# Interface edits in a nanobody against a Clostridium transposase domain protein

## The starting design

The target is a transposase InsH N-terminal domain-containing protein from Clostridium.

Target sequence: MIISSNIKSENDHYKIFEAVKIAFAKLNSDIKSTKGRPRKYSDEQIVACILYGVKSSIFSLRELEYRIKQDYVFQSIIQLNQVPDYSTFSLRTKILEKHIYYGIYAMLVELINPETRLCAIDGTVL

Starting nanobody: EVQLVESGGGLVQPGGSLRLSCAASGRTSSIYAMAWFRQAPGQEREFVAGIILRFDASLYADSVRGRFTNSRDNSKNTLYLQMNSLRAEDTAVYYCAAKTSRDYYGTYFASEYDYWGQGTLVTVSS

Co-folded model of the target and the binder:
Amino acid sequence: MIISSNIKSENDHYKIFEAVKIAFAKLNSDIKSTKGRPRKYSDEQIVACILYGVKSSIFSLRELEYRIKQDYVFQSIIQLNQVPDYSTFSLRTKILEKHIYYGIYAMLVELINPETRLCAIDGTVL
Amino acid sequence: EVQLVESGGGLVQPGGSLRLSCAASGRTSSIYAMAWFRQAPGQEREFVAGIILRFDASLYADSVRGRFTNSRDNSKNTLYLQMNSLRAEDTAVYYCAAKTSRDYYGTYFASEYDYWGQGTLVTVSS
């Protein structure tokens, strides 16, 4: 199978979620966004969506909602069953500011040394 | 090339504490993560705790979370594992390991580690 831009996109999406995991591991904190109520979205999923927007240069929360809805691969990687609407992003980003900041830092560090895709073999048909 | 030397193992009663040390030498600047694994007789090595060095981000197996704590000295050449509230099931040979691969999720898996110490025995017994 030819390794395509979809594989590269999946690797980038994995790096987003890795950066989120690093941020939560570093901060070693249990952030509560609601008092005892079940949360539809984990804090990690919200931060992953915000980092997706940062990486993709999406500056509008409405566009972020729309773009993530079109990216089923990203949704699958972060185990997102339903995409948050823009108002959820707006409310949760204030609570998650430290995790978002550190996630961006971790993401930038990981991206300045990008993984070599399985060069693959994809290159052989060229 | 990285060399790892563990120390600090011994005999301790249930509920007691021990502090393990892992001194790293050689080309330590290439290390992405260090971890503690343990192996009881007849069992496979299992992940105990790890740290992603650049981010100072600590990871713990569920069985030790809240009881064991990673730390490092200022030189970052020595990894410590503070083990509190020890139980009989913590009895094992503890190994320090280091990996250069920048894969976060690989940090949990012994097969991803390139460098290993010789181990230090921890016995928790009355």
């Amino acid at each position: 199978m030819i390794i395509s831009s979809n594989i590269k996109s999946e690797n980038d999406h994995y790096k987003i979620f890795e950066a989120v995991k690093i941020a939560f591991a570093k901060l070693n904190s249990d952030i509560k966004s609601t008092k005892g109520r079940p949360r539809k979205y984990s804090d990690e999923q919200i931060v992953a969506c915000i980092l997706y927007g940062v990486k993709s240069s999406i500056f509008s929360l409405r566009e972020l909602e729309y773009r993530i809805k079109q990216d089923y691969v990203f949704q699958s990687i972060i185990q997102l069953n339903q995409v948050p609407d823009y108002s959820t992003f707006s409310l949760r980003t204030k609570i998650l500011e430290k995790h978002i900041y550190y996630g961006i830092y971790a993401m930038l560090v990981e991206l300045i040394n990008p993984e070599t895709r399985l060069c693959a073999i994809d290159g052989t048909v060229l | 090339e990285v060399q790892l030397v563990e120390s600090g193992g011994g005999l301790v009663q249930p509920g007691g504490s021990l502090r393990l040390s892992c001194a790293a030498s050689g080309r330590t600047s290439s290390i992405y993560a260090m971890a503690w694994f343990r192996q009881a007789p007849g069992q496979e090595r299992e992940f105990v705790a790890g740290i992603i060095l650049r981010f100072d981000a600590s990871l713990y197996a569920d069985s030790v979370r809240g009881r064991f704590t990673n730390s490092r000295d200022n030189s970052k050449n020595t990894l410590y594992l503070q083990m509190n509230s020890l139980r009989a099931e913590d009895t094992a040979v503890y190994y320090c390991a280091a990996k250069t691969s920048r894969d976060y999720y690989g940090t949990y898996f012994a097969s991803e580690y390139d460098y290993w110490g010789q181990g230090t025995l921890v016995t928790v017994s009355s």

All structures and binding effects here are computed, not measured, and may be mistaken. Residues are numbered sequentially along each chain, not by an antibody scheme.

The binder sits on a largely helical surface. In CDR2, F55 lies against target I22, Y102, Y105, A106 and V109, with a backbone hydrogen bond to Y102. Binder R54 touches target V109, A57 rests on target A25 and K26, and D56 forms a salt bridge with that lysine. In CDR3, R102 pairs with target E110, and D103 sits near the like-charged target E18. Binder Y104 and Y105 cover target E18 and K21, with Y104 also reaching I22.

Each mutant is compared with the parent sequence, meaning the best design up to that point.

## CDR3 beside target E110

R102P removes the binder arginine that pairs with target E110. The variant is predicted to be about as able to bind as the parent sequence, and is not kept. The proline contacts target R117, while binder R54 gains contacts with target R117 and I121. This packing may offset the lost salt bridge.

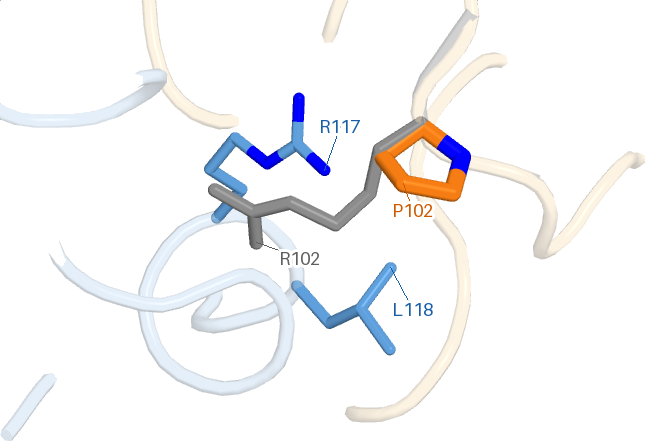
R102P near target R117 and L118, with the old binder laid onto the new pose; close-ups show the old side chain in gray, the new one in orange and target residues in blue. These views use one predicted model apiece and draw its polar contacts as dashes; the discussion ignores those that don't recur across predictions.

## CDR2 and the hydrophobic patch

R54Y/E112A/Y115F replaces the arginine touching target V109 and two CDR3 residues that make no persistent contact. It is expected to improve binding and becomes the parent sequence. Y54 lies against target V109 and Y105 and hydrogen-bonds to the latter, while A112 and F115 stay out of contact. An aromatic ring plausibly suits this nonpolar surface better than a charge, although this mutant does not separate the edits.

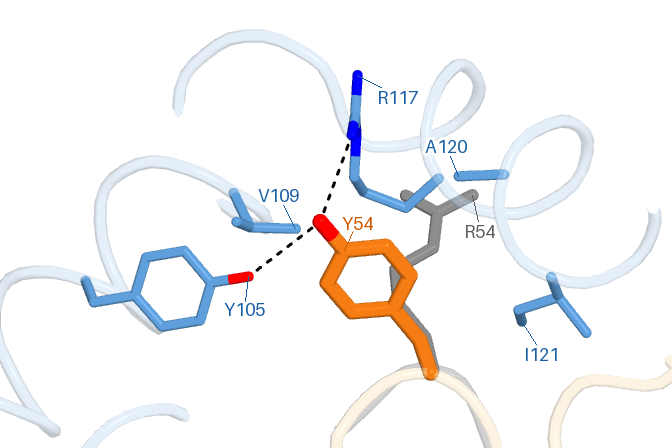
R54Y among target Y105, V109, R117, A120 and I121, with the old binder laid onto the new pose.

F55E/Y105R puts charges in place of the phenylalanine on the hydrophobic patch and the binder tyrosine against target E18. The pair yields a far looser predicted binder and is dropped. No reliable pose emerges. Burying a carboxylate among nonpolar side chains is probably costly, but Y105R may also contribute.

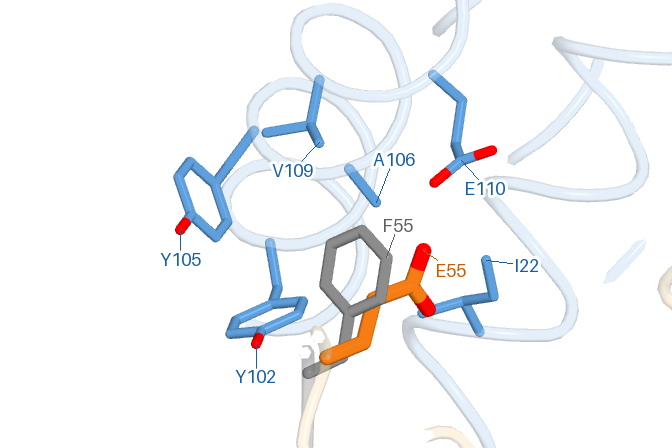
F55E laid onto the parent pose, with target I22, Y102, Y105, A106, V109 and E110.

D56N neutralizes the binder aspartate paired with target K26. Predicted affinity falls sharply, and the edit is discarded. The complex cannot be modelled with confidence. Since asparagine is similar in size, the result suggests that the charge matters in this parent sequence.

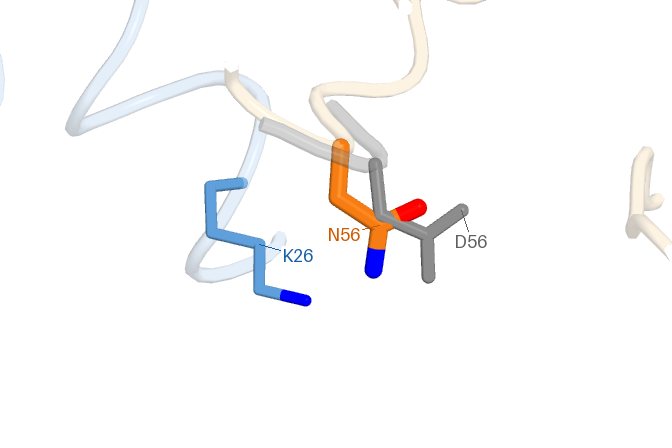
D56N laid onto the parent pose, beside target K26.

F55L substitutes a smaller, aliphatic side chain for the ring on target I22, Y102, Y105, A106 and V109. The expected effect on affinity is beneficial, and the edit is carried forward. L55 still touches target Y102 and Y105, and forms a backbone hydrogen bond with K26. Binder Y54 reaches target A106 and now hydrogen-bonds to E110 instead of Y105. In CDR1, Y32 also meets E110 and hydrogen-bonds to it. The D56 salt bridge disappears, so it is not needed in every pose. Leucine may let the loops settle differently, bringing both tyrosines to the glutamate.

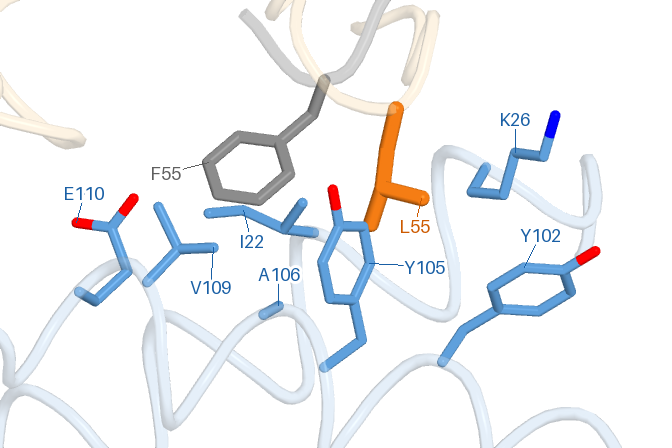
F55L with target I22, K26, Y102, Y105, A106, V109 and E110.

Y54R/L55F restores the original CDR2 pair. It removes the tyrosine that spans target I22, Y105, A106, V109 and E110, and the leucine against target Y102 and Y105. Computationally, this mutant binds far less favorably than the parent sequence, which stands. F55 recovers its broad packing and D56 its salt bridge, but R54 touches only target V109. Binder Y32 loses its packing on target E110, A57 leaves target I22, and R102 loses a hydrogen bond to the target I112 backbone. The recovered contacts apparently do not compensate.

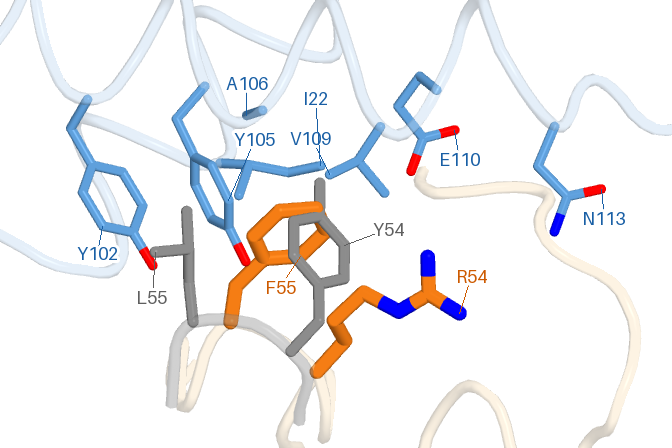
Y54R/L55F with target I22, Y102, Y105, A106, V109, E110 and N113.

## The CDR2 rim at target A25 and the adjoining core

S58F enlarges a binder serine that only grazes target A25. The variant is predicted to bind about equally well and is not adopted. The ring makes no more contact than the serine, suggesting that this position has little to pack against.

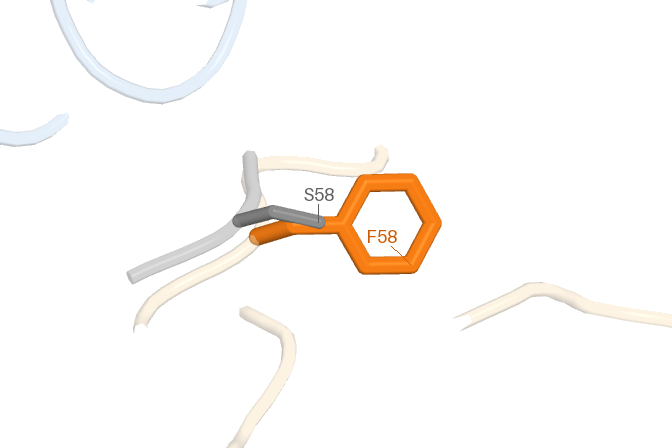
S58F, with no target residue close enough to be drawn.

Y54V/S58I shortens the tyrosine bridging the hydrophobic patch and target E110, and changes the serine near target A25. It is expected to weaken binding greatly and is set aside. Its placement on the target is uncertain. Valine has neither the reach nor the hydroxyl of tyrosine, a likely cause, though S58I is not tested alone.

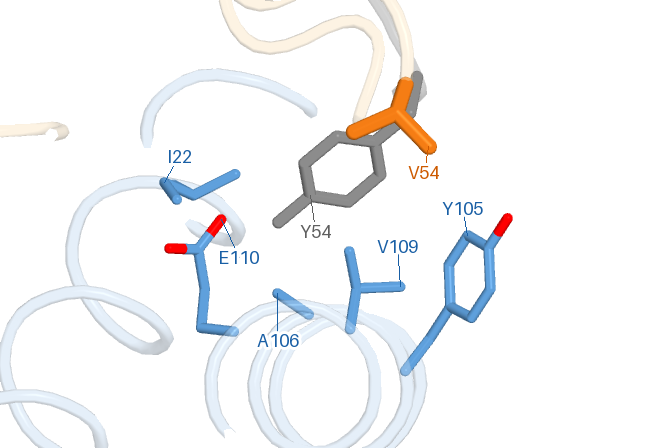
Y54V laid onto the parent pose, with target I22, Y105, A106, V109 and E110.

L55R/S58L changes the leucine against target Y102 and Y105, along with the same rim serine. The result is a much looser binder in the prediction, and it is not retained. No dependable binding geometry is found. As with glutamate, a charge at position 55 may be poorly accommodated, but the edits are not separated.

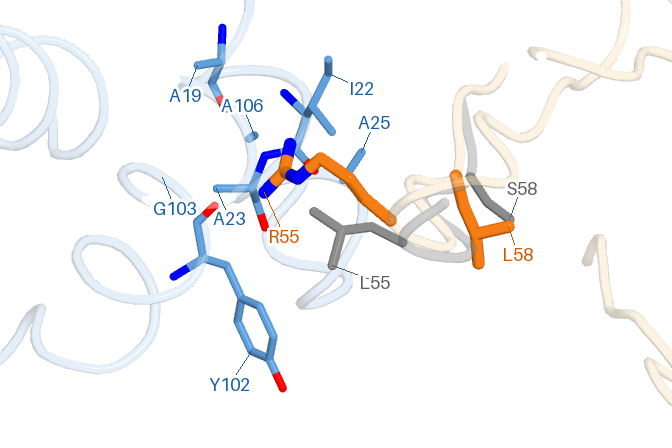
L55R/S58L laid onto the parent pose, with target A19, I22, A23, A25, Y102, G103 and A106.

Y54R alone exchanges the tyrosine on the patch and target E110 for the original arginine. Modelled affinity drops steeply, so Y54 stays. The mutant has no well-defined pose. This single edit isolates position 54: arginine could in principle pair with target E110, but seems unable to replace the ring's packing.

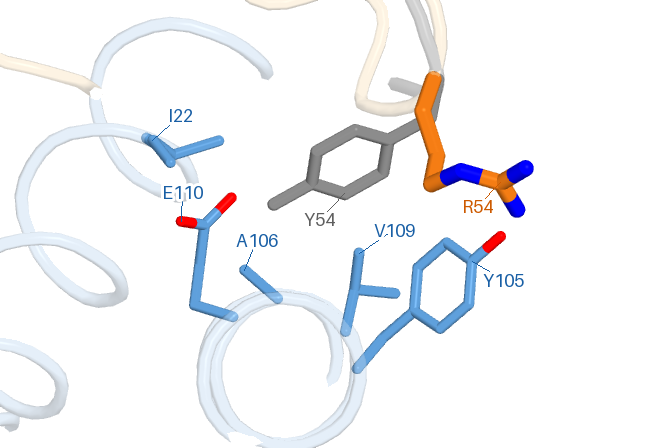
Y54R laid onto the parent pose, with target I22, Y105, A106, V109 and E110.

## The binder loops around target E110

Y54F/R102Y/Y105E removes the hydroxyl bonded to target E110, the arginine bonded to the backbone of target V109 and I112, and the ring on target E18. The predicted effect is strongly detrimental, and the parent sequence is unchanged. Without a trustworthy pose, the cause is unresolved. Lost hydrogen bonds and repulsion between binder E105 and target E18 are both plausible.

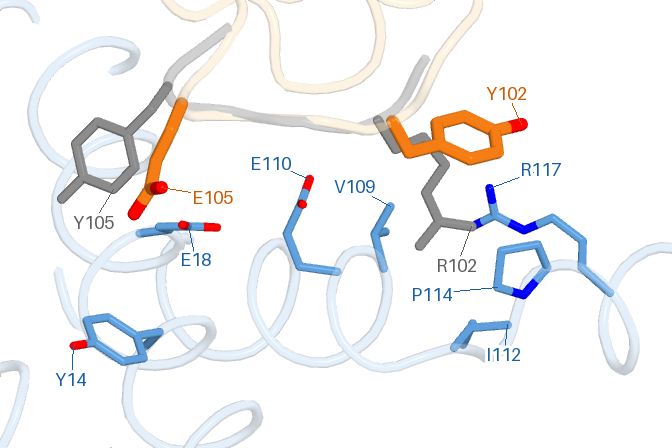
R102Y and Y105E laid onto the parent pose, with target Y14, E18, V109, E110, I112, P114 and R117.

Y32L replaces the CDR1 tyrosine that lies against target E110 and hydrogen-bonds to it. In the calculation, the mutant compares very unfavorably with the parent sequence and is dropped. Its contacts cannot be assigned reliably. Leucine is shorter and has no side-chain donor, so it probably cannot engage the glutamate.

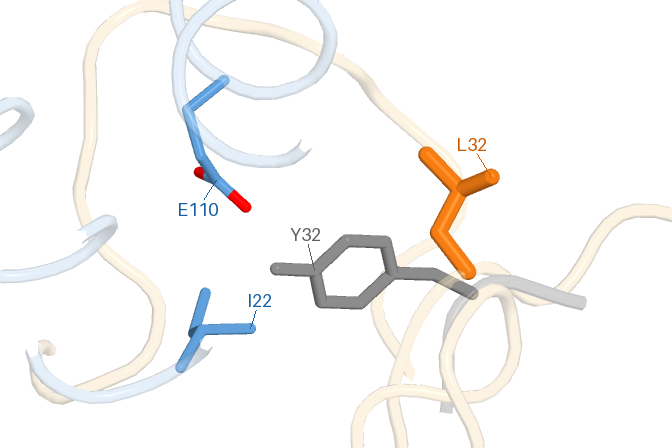
Y32L with target I22 and E110.

Y54R/L55F/S58T reverts the two CDR2 residues on the patch and adds a methyl group to the serine near target A25. This variant is predicted to be far less able to bind and is not kept. T58 remains peripheral, F55 covers the patch, and R54 touches only target V109. Binder Y32 loses target E110 entirely, and A57 loses target I22. The similar outcome without S58T points to the reversion.

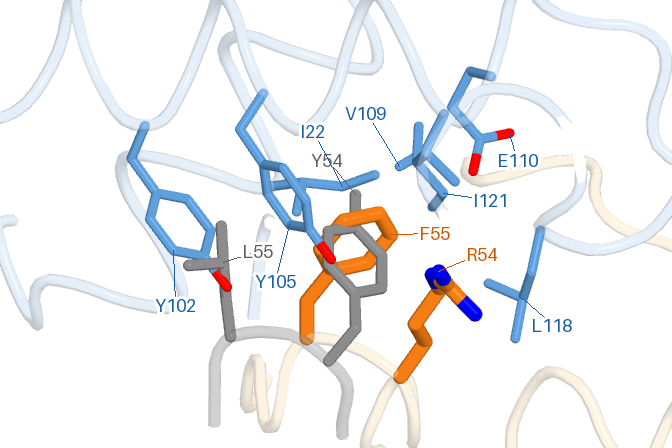
Y54R/L55F with target I22, Y102, Y105, V109, E110, L118 and I121.

Y54R/L55F/A112D combines that reversion with an acid at a CDR3 position lacking lasting contact. It is expected to weaken binding substantially and is also discarded. D112 stays out of contact, and the D56 salt bridge returns. Binder Y32 and A57 lose the same contacts as before, and R54 sits near the like-charged target R117. The reversion again seems sufficient to explain the loss.

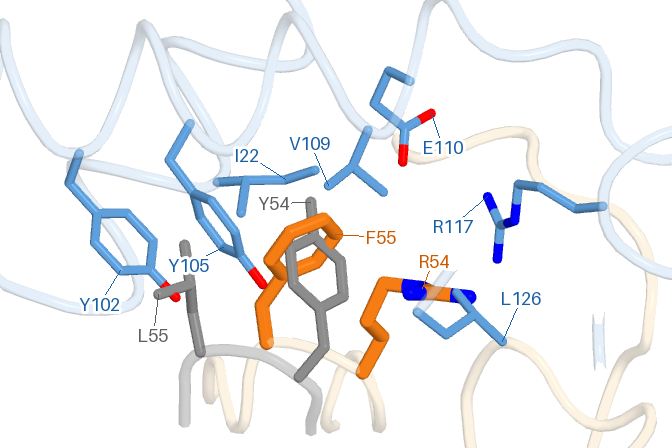
Y54R/L55F with target I22, Y102, Y105, V109, E110, R117 and L126.

## The target helix from E18 to K26

S58V/Y104R alters the rim serine and the CDR3 tyrosine lying across target E18, K21 and I22. Together they give a far looser predicted binder and are not carried forward. The model offers no convincing pose. Arginine would give up aromatic packing and could be repelled by target K21, though S58V may share responsibility.

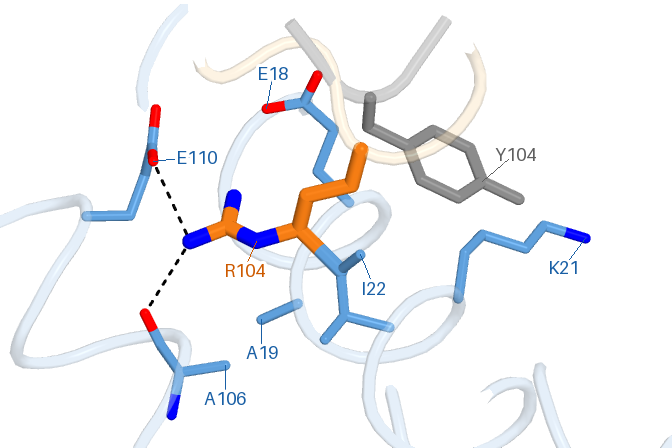
Y104R with target E18, A19, K21, I22, A106 and E110.

L55Y/A57Y/R102I enlarges the leucine on target Y102 and Y105 and the alanine on target I22, A25 and K26. It also removes the arginine bonded to the target backbone. Computed affinity falls markedly, and the parent sequence stands. The binder's position is poorly determined. Two added rings may crowd CDR2, and isoleucine cannot make arginine's side-chain hydrogen bonds, but no single edit can be blamed.

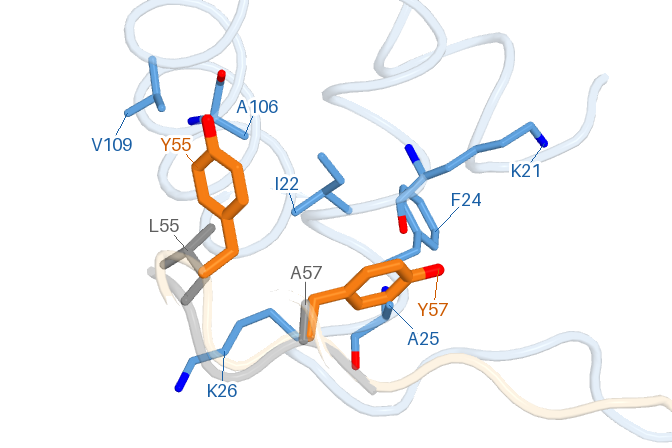
L55Y and A57Y laid onto the parent pose, with target K21, I22, F24, A25, K26, A106 and V109.

D103G/F109Y changes two CDR3 residues, neither in steady contact with the target. The expected effect on affinity is beneficial, and both edits are kept. G103 lightly touches target E18 and E110, while Y109 remains out of contact. Binder Y104 and Y105 gain backbone hydrogen bonds to target E18, and R102 now lies against target E110, although A57 leaves target I22. Removing an acid near two glutamates and adding flexibility may let CDR3 approach more closely, but a contribution from F109Y is not excluded.

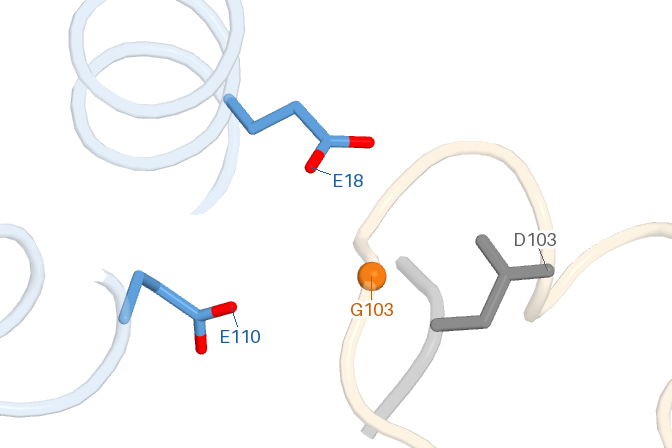
D103G with target E18 and E110.

## The resulting interface

The best design carries R54Y/F55L/D103G/F109Y/E112A/Y115F. It is predicted to bind far better than the starting design, with a confidently modelled interface.

Final sequence: EVQLVESGGGLVQPGGSLRLSCAASGRTSSIYAMAWFRQAPGQEREFVAGIILYLDASLYADSVRGRFTNSRDNSKNTLYLQMNSLRAEDTAVYYCAAKTSRGYYGTYYASAYDFWGQGTLVTVSS

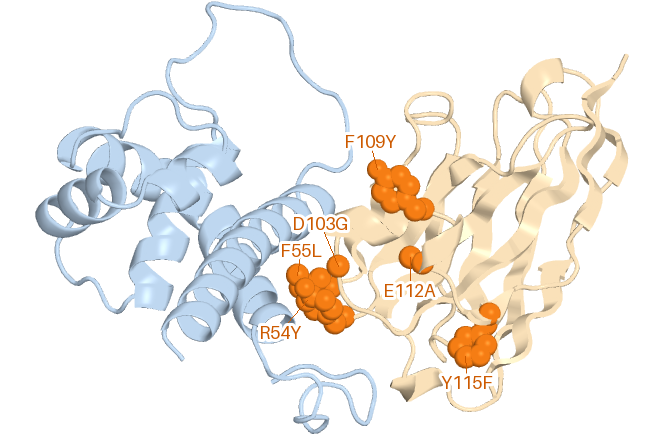
The whole final complex, with the target in pale blue, the binder in pale orange and side chains that differ from the start as orange spheres.

The predictions favor uncharged packing on the patch formed by target I22, Y102, Y105, A106 and V109. Tyrosine at binder position 54 and leucine at 55 serve best among the residues tried. Target E110 favors hydrogen-bond donors, supplied by binder Y32 and Y54, while R102 bonds to the neighboring target backbone. Along the other helix, the favored design places small A57 against target A25 and K26, and binder Y104 and Y105 over target E18 and K21, preceded by glycine at 103.

Single edits argue against arginine at binder position 54, leucine at 32 and, at least alongside F55, asparagine at 56. Combined edits suggest, less firmly, avoiding charges at 55, 104 and 105, bulk at 57 and an acid at 103. Added bulk at position 58 brings no predicted gain.